# Side-chain swaps in a nanobody against the flagellar sigma factor

The target was the bacterial RNA polymerase sigma factor for the flagellar operon.

Target sequence: MNSLYTAEGVMDKHSLWQRYVPLVRHEALRLQVRLPASVELDDLLQAGGIGLLNAVERYDALQGTAFTTYAVQRIRGAMLDELRSRDWGAAQRATQRA

Starting nanobody, numbered sequentially rather than by an antibody scheme: QVQLVESGGGLVQAGASLRLSCAASGSLLSSRSHIMGWYRQAPGKQRELVAAITANGRRTNYADSVKGRFTISRDRAKNMVYLQMNSLKPEDTAVYYCNFMLIRVDGSIESWGQGTQVTVSS

All structures and binding effects below are computed predictions, not measurements.

## Step 1: Met101→Pro and Ile103→Tyr

Under Met101→Pro and Ile103→Tyr, both in the binder's CDR3 loop, predicted affinity held about steady. Pro101 kept methionine's contact with target Trp17 and added Leu53. Tyr103, however, only grazed target Gln18, whereas isoleucine had rested against Val21 and Leu45. Hydrophobic gains and losses may have cancelled. The starting design remained the baseline, the best design so far.

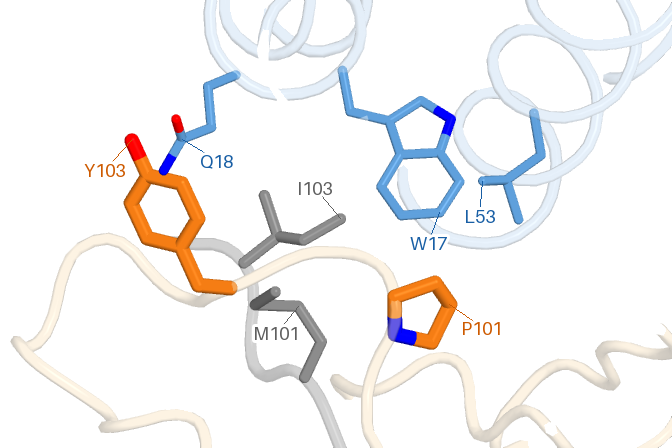
Met101→Pro and Ile103→Tyr near target Trp17, Gln18 and Leu53, with the old binder overlaid on the new pose (old side chains gray, new ones orange, target residues blue). Throughout, dashed lines are the polar contacts of just the one model drawn; the discussion ignores those that don't recur across predictions.

## Step 2: Arg32→Lys, Arg58→Asn and Glu110→Pro

In the model, Arg32→Lys, Arg58→Asn and Glu110→Pro appeared to improve binding. In CDR1, Lys32 gave up arginine's salt bridges to target Glu40 and Asp43 but retained contact with Asp42 and Gln46. Both it and Asn58, in CDR2, escaped close encounters with the positive target Arg86. In CDR3, Pro110 traded hydrogen bonds to target His14 and Gln18 for packing against Gln18.

Binder Ser33 and Asn56 also gained hydrogen bonds to target Asp42 and Asp43, respectively. These bonds and reduced repulsion may have helped, but no single swap could be credited. All three entered the baseline.

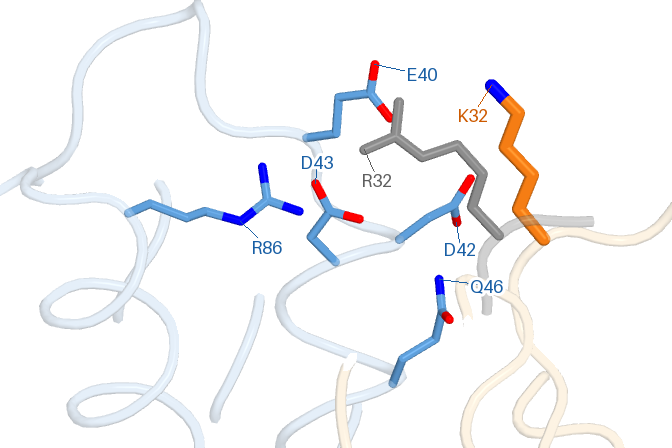
Arg32→Lys with target Glu40, Asp42, Asp43, Gln46 and Arg86.

## Step 3: Ile35→Val and Ser108→Asp

The predicted effect of Ile35→Val and Ser108→Asp on binding was unfavorable. Ile35, in CDR1, had spanned target Gly49, Ile50 and Leu53; valine, a carbon shorter, reached only Ile50. Asp108 brought a charge into CDR3 while, like serine, merely brushing target Gln18. Either change could have contributed, and neither was kept.

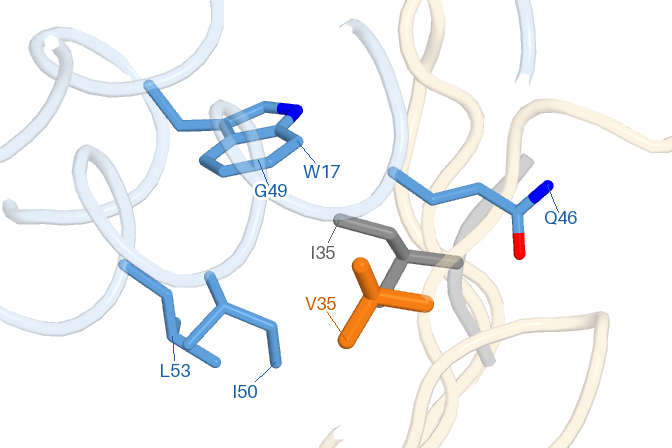
Ile35→Val with target Gly49, Ile50 and Leu53.

## Step 4: Ile103→Met and Arg104→Tyr

Modelled with the target, the Ile103→Met, Arg104→Tyr variant seemed little different as a binder. Flexible Met103 still met target Trp17 and exchanged Leu45 for Val24 and Gly49, apparently one greasy fit for another. Arg104 had hardly touched the target, and tyrosine found no lasting partner. The baseline stood.

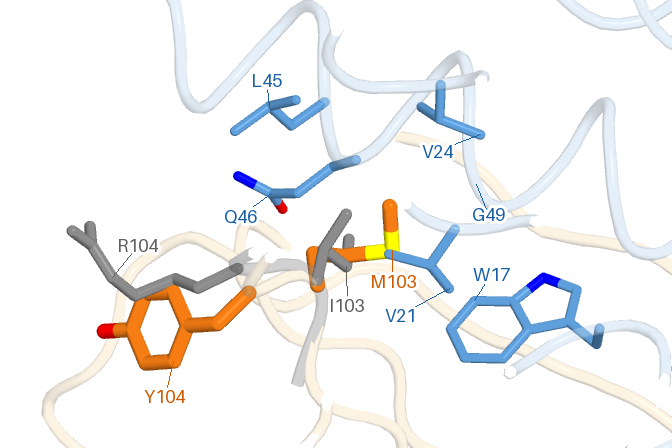
Ile103→Met and Arg104→Tyr near target Trp17, Val21, Val24, Leu45 and Gly49.

## Step 5: Ala55→Gly and Ile103→Thr

With Ala55→Gly and Ile103→Thr, computed affinity stayed about level. Position 55, in CDR2, hydrogen-bonded to target Gln46 through its backbone, which glycine did equally. Threonine, branched like isoleucine, preserved the packing against target Trp17 and Leu45. The baseline was retained.

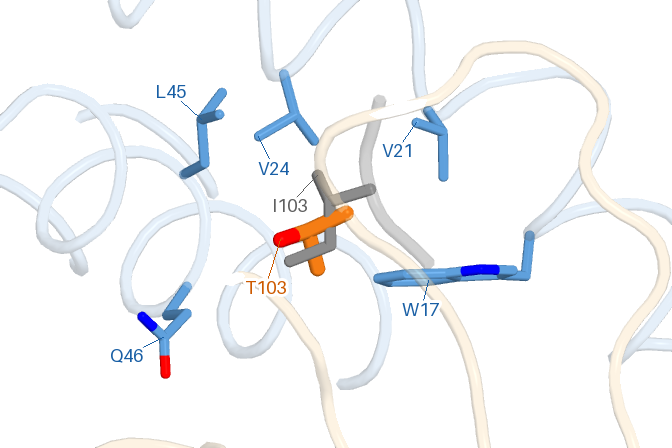
Ile103→Thr with target Trp17, Val21 and Leu45.

## Step 6: Asn56→Gln and Met101→Leu

Asn56→Gln and Met101→Leu appeared to leave the modelled binder far worse at binding. In CDR2, the longer Gln56 kept a backbone hydrogen bond to target Gln46 but lost asparagine's packing there and its bond to Asp43. Leu101 touched only target Trp17, where methionine had also reached His14 and Leu53. Binder Ser33 lost its bond to target Asp42 as well. The losses may have compounded, and both swaps were dropped.

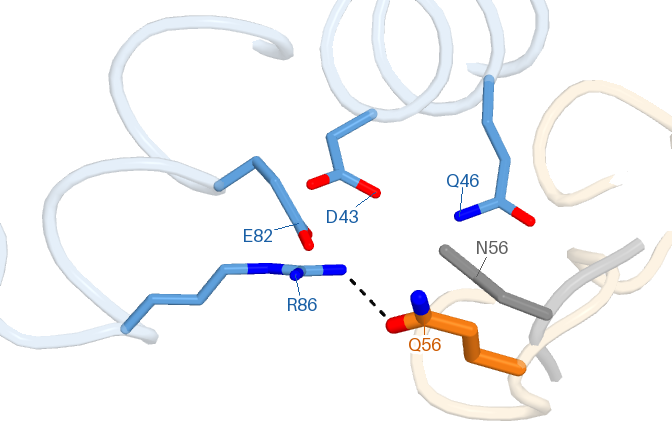
Asn56→Gln with target Asp43 and Gln46.

## Step 7: Arg59→Tyr and Asn61→Val

Arg59→Tyr and Asn61→Val, both in CDR2, had an unfavorable predicted effect. Arg59 had formed a salt bridge with target Glu82 and a hydrogen bond to the Asp81 backbone. Tyrosine lay against target Ala47 and Ile50 without engaging either acid. Val61 kept contact with target Ile50 and added Asn54, but nonpolar packing seemingly did not repay the polar losses. The baseline was unchanged.

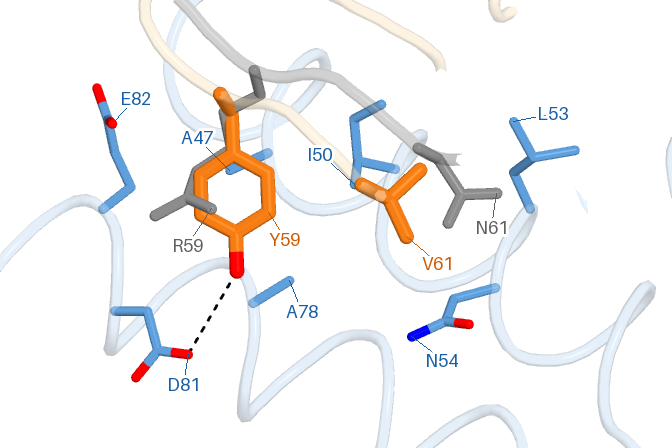
Arg59→Tyr and Asn61→Val with target Ala47, Ile50, Asn54, Asp81 and Glu82.

## Step 8: Ser33→Trp and Ile35→Phe

The Ser33→Trp, Ile35→Phe variant was predicted to be a much weaker binder. Previously, Ser33 had hydrogen-bonded to target Asp42, and Ile35 had covered target Gly49, Ile50 and Leu53. The variant could not be placed reliably, so its contacts were unknown. Crowding by two large rings in CDR1 was a plausible but unconfirmed cause. Neither swap was kept.

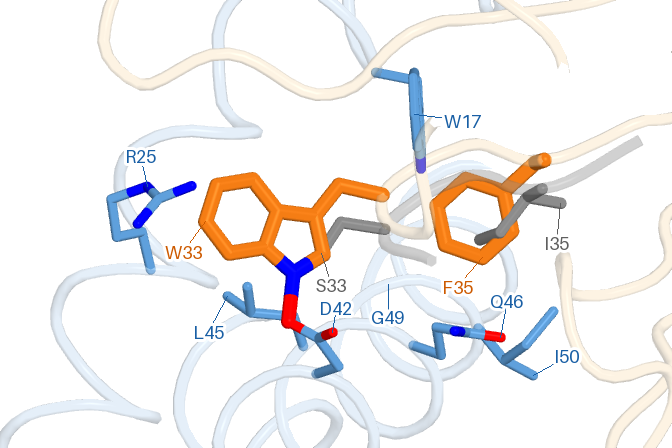
Ser33→Trp and Ile35→Phe with target Trp17, Asp42, Leu45, Gly49 and Ile50.

## Step 9: Asn58→Asp and Pro110→Val

Under Asn58→Asp and Pro110→Val, predicted affinity fell sharply. Asn58 had skimmed target Glu82 and Arg86, whereas aspartate made no stable contact, perhaps being repelled by Glu82. Val110 met target Gln18 as proline had, though without a ring to restrain the backbone. Binder Lys32 and Ser33 lost, respectively, packing and a hydrogen bond at target Asp42. The contacts only partly explained the drop, and the baseline stayed.

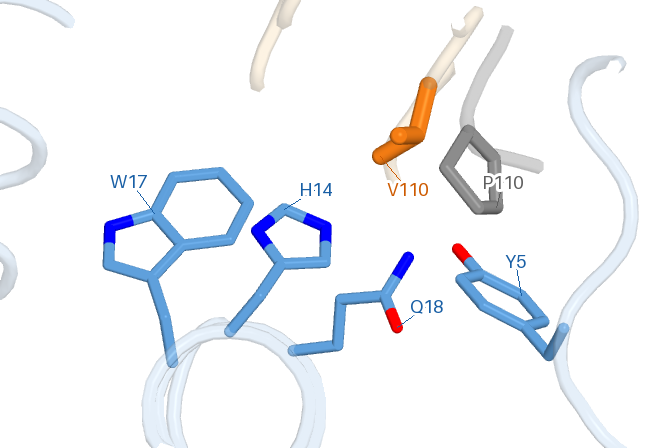
Pro110→Val with target His14, Trp17 and Gln18.

## Step 10: Asn58→Arg and Arg59→Asn

In the model, Asn58→Arg and Arg59→Asn appeared to strengthen binding. The pair moved CDR2's positive charge back one position. Arg58 took over the salt bridge to target Glu82 and hydrogen-bonded to Ser85, despite lying near Arg86 again. Asn59 gave up target Asp81 but hydrogen-bonded to Glu82 and fitted against Ala47 and Ile50. Both residues now engaged Glu82, which may explain the gain, and both joined the baseline.

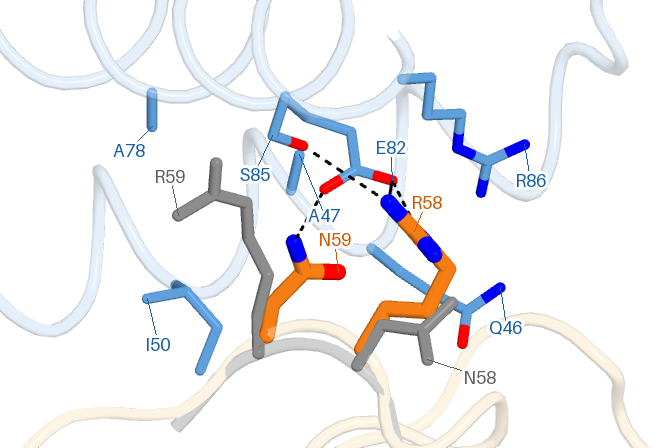
Asn58→Arg and Arg59→Asn with target Ala47, Ile50, Glu82, Ser85 and Arg86.

## Step 11: Lys32→Arg, Asn56→Ser and Met101→Leu

The computed effect of Lys32→Arg, Asn56→Ser and Met101→Leu was strongly unfavorable. Arg32 restored salt bridges to target Glu40 and Asp43, along with the like-charge approach to Arg86. Ser56 lost asparagine's hydrogen bond to target Asp43, and Leu101 lost methionine's contact with target His14. Added salt bridges thus did not guarantee a better prediction. All three swaps were discarded.

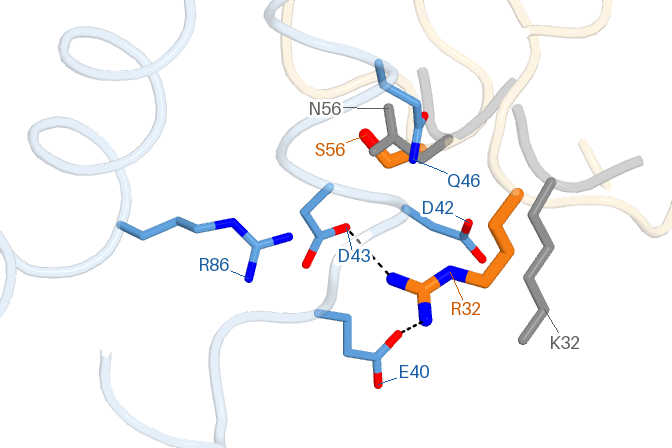
Lys32→Arg and Asn56→Ser with target Glu40, Asp42, Asp43, Gln46 and Arg86.

## Step 12: Leu102→Lys and Val105→Pro

Modelled in the complex, the Leu102→Lys, Val105→Pro variant seemed to bind about as well as the baseline. Lys102, like leucine, only skirted target Trp17, and Pro105 lost valine's contact with target Arg25. Between them in CDR3, Arg104 gained a salt bridge to target Asp42 but also approached Arg25, possibly offsetting the benefit. Neither swap was adopted.

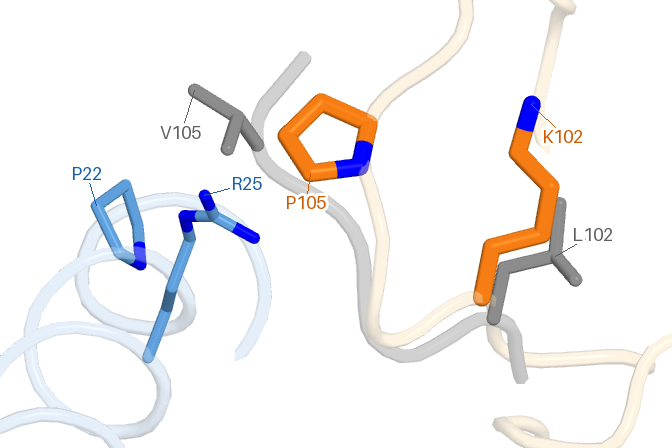
Leu102→Lys and Val105→Pro with target Pro22 and Arg25.

## Step 13: Ile35→Phe and Arg104→His

Under Ile35→Phe and Arg104→His, predicted affinity barely moved. Phe35 left target Gly49 and Ile50 for Trp17 and Leu53, another hydrophobic surface. His104 grazed target Val21, as arginine had. This tolerance of phenylalanine suggested that Trp33, or the pairing of rings, was the difficulty in step 8, although the baselines differed. The baseline was kept.

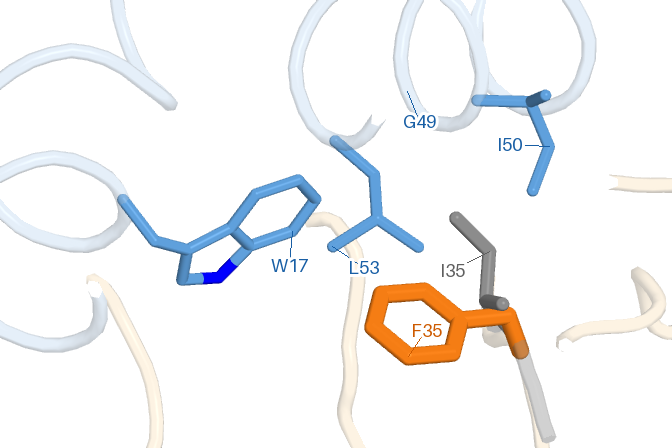
Ile35→Phe with target Trp17, Gly49, Ile50 and Leu53.

## Step 14: Asn59→Arg, Met101→Phe and Ser108→Thr

Asn59→Arg, Met101→Phe and Ser108→Thr appeared to make the modelled binder much weaker. Arg59 reached target Asp81 but lost asparagine's hydrogen bond to Glu82, and it put a second positive charge beside binder Arg58. Phe101 added target Gln18 to methionine's contacts, while Thr108 lost serine's backbone bond to that residue. Binder Ser33's bond to target Asp42 also disappeared. Lost hydrogen bonds may have outweighed the added packing, and none of the swaps was kept.

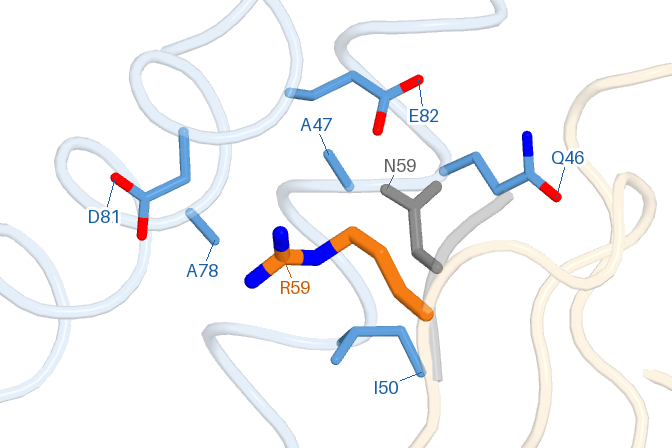
Asn59→Arg with target Ala47, Ile50, Asp81 and Glu82.

## Step 15: Ile35→Val and Asn61→Ser

The predicted effect of Ile35→Val and Asn61→Ser was essentially null. Val35 again touched only target Ile50. Ser61 lost asparagine's contact with Ile50 but preserved the hydrogen bond to target Asn54. New CDR3 contacts with target Trp17, Pro22 and Gly49 may have compensated. Valine's tolerance here hinted that step 3 reflected Asp108 or the earlier context. The baseline stood.

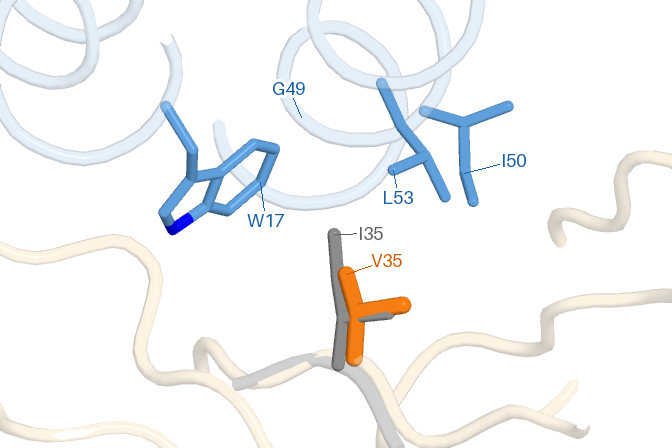
Ile35→Val with target Trp17, Gly49, Ile50 and Leu53.

## Step 16: Val105→Pro and Gly107→Thr

The Val105→Pro, Gly107→Thr variant seemed a stronger binder in the modelled complex. Pro105 left target Arg25 to rest against the nonpolar Val21 and Pro22, and binder Leu102 gained a backbone hydrogen bond to target Trp17. Neither glycine nor threonine at 107 held a steady contact. Since Pro105 had brought no net gain in step 12, the pair may have worked by restraining CDR3 in a suitable shape. Both entered the baseline.

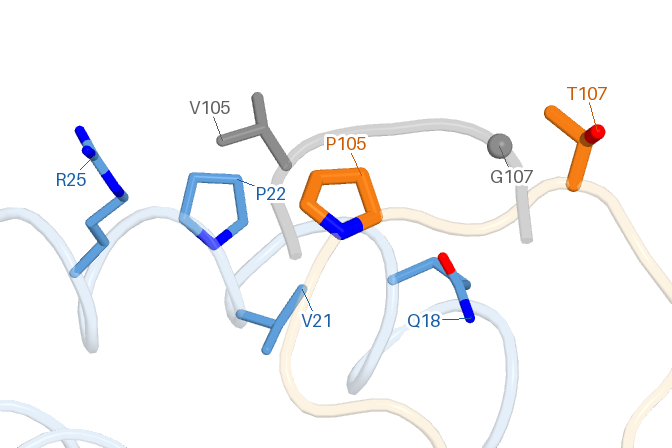
Val105→Pro and Gly107→Thr with target Gln18, Val21, Pro22 and Arg25.

## Step 17: Asn61→Tyr, Ser108→Leu and Pro110→Gln

With Asn61→Tyr, Ser108→Leu and Pro110→Gln, computed affinity dropped steeply. Tyr61 leaned on target Asn54, losing asparagine's hydrogen bond there and its contact with Ile50. Leu108 reached target Trp17 and Val21, while binder Ile35 lost Trp17. Gln110 replaced proline's packing on target His14 with a hydrogen bond. Binder Ser33's bond to target Asp42 also broke, suggesting a widely disturbed fit. The baseline was retained.

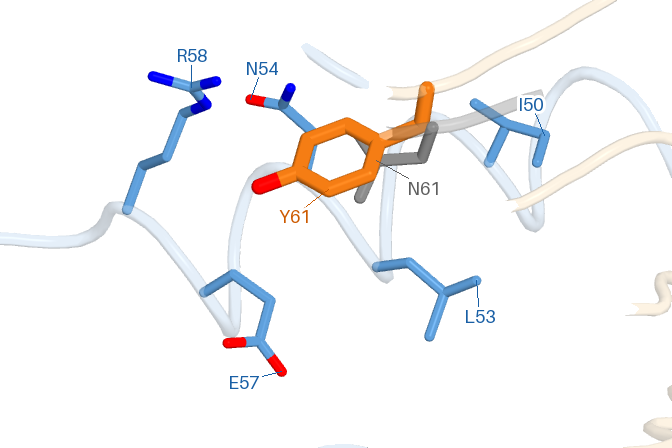
Asn61→Tyr with target Ile50, Leu53 and Asn54.

## Step 18: Asn56→Ser and Met101→Leu

In the model, Asn56→Ser and Met101→Leu left binding about the same. Ser56 lost the hydrogen bond to target Asp43 but formed a new one to Gln46. Leu101 kept target Trp17 and released Leu53. The same pair had accompanied Arg32 in step 11, which cast suspicion on that arginine, though CDR3 had since changed. Neither swap was adopted.

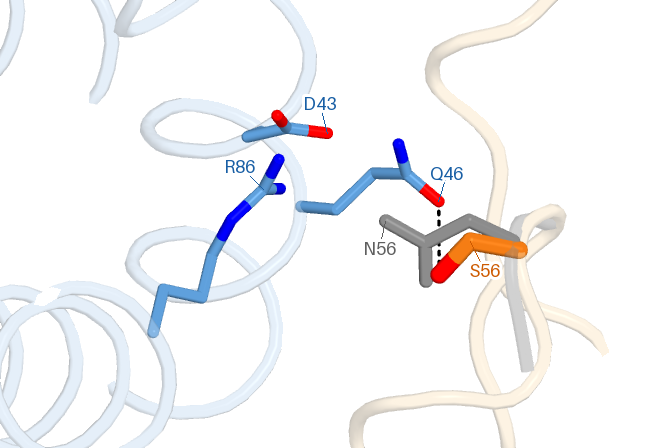
Asn56→Ser with target Asp43, Gln46 and Arg86.

## Step 19: Asn59→Arg and Pro110→Glu

Asn59→Arg and Pro110→Glu had a strongly unfavorable predicted effect. Arg59 reached target Ala78 but again lacked the hydrogen bond to Glu82. Glu110 hydrogen-bonded to target His14 and Gln18 in place of proline's packing. The binder shifted on the target, and its Ser33 and Asn56 lost their bonds to target Asp42 and Asp43, which may explain the decline. Both swaps were dropped.

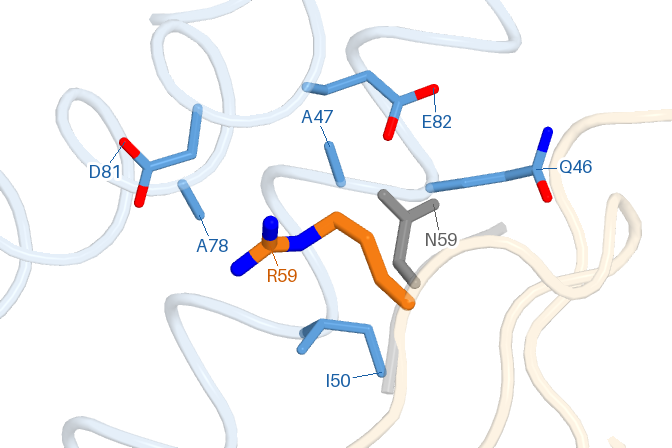
Asn59→Arg with target Ala47, Ile50, Ala78 and Glu82.

## The resulting design

The step 16 design was the best overall, with a confidently modelled interface and far better predicted binding than the start. It carried Arg32→Lys, Arg59→Asn, Val105→Pro, Gly107→Thr and Glu110→Pro.

Final sequence: QVQLVESGGGLVQAGASLRLSCAASGSLLSSKSHIMGWYRQAPGKQRELVAAITANGRNTNYADSVKGRFTISRDRAKNMVYLQMNSLKPEDTAVYYCNFMLIRPDTSIPSWGQGTQVTVSS

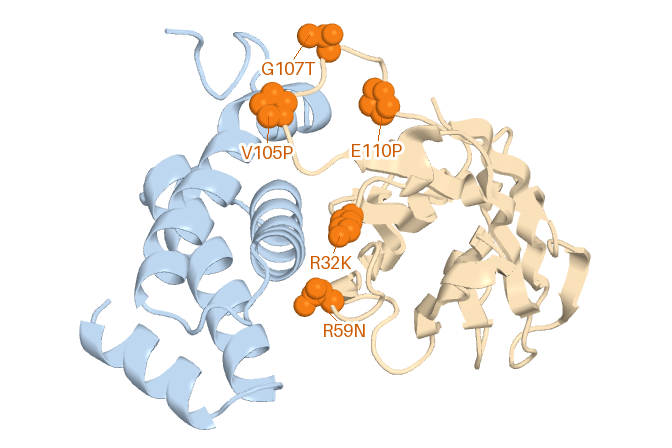
The whole final complex, with the target pale blue, the binder pale orange and side chains differing from the start as orange spheres.

## What the predictions favor at this target

The predictions favored hydrophobic cover over the target's helical surface around Trp17, Leu45, Gly49, Ile50 and Leu53. Binder Ile35, Leu49, Met101 and Ile103 supplied it, and positions 35, 101 and 103 accepted several shapes. Prolines at binder 105 and 110, with Thr107, suited the target stretch from His14 to Pro22.

Polar contacts appeared more exacting. The models favored Lys32 and a small hydrogen-bonding Ser33 near target Asp42, CDR2 backbone bonds to target Gln46, and short polar residues at 56 and 61, facing target Asp43 or Gln46 and target Asn54. At target Glu82 they favored binder Arg58 paired with a neutral Asn59.

The predictions argued against tryptophan at 33, tyrosine at 59 or 61, aspartate at 58 or 108, restoring arginine at 32 or beside Arg58, and replacing Pro110. Because swaps always came in groups, these cautions apply most firmly to the combinations tried.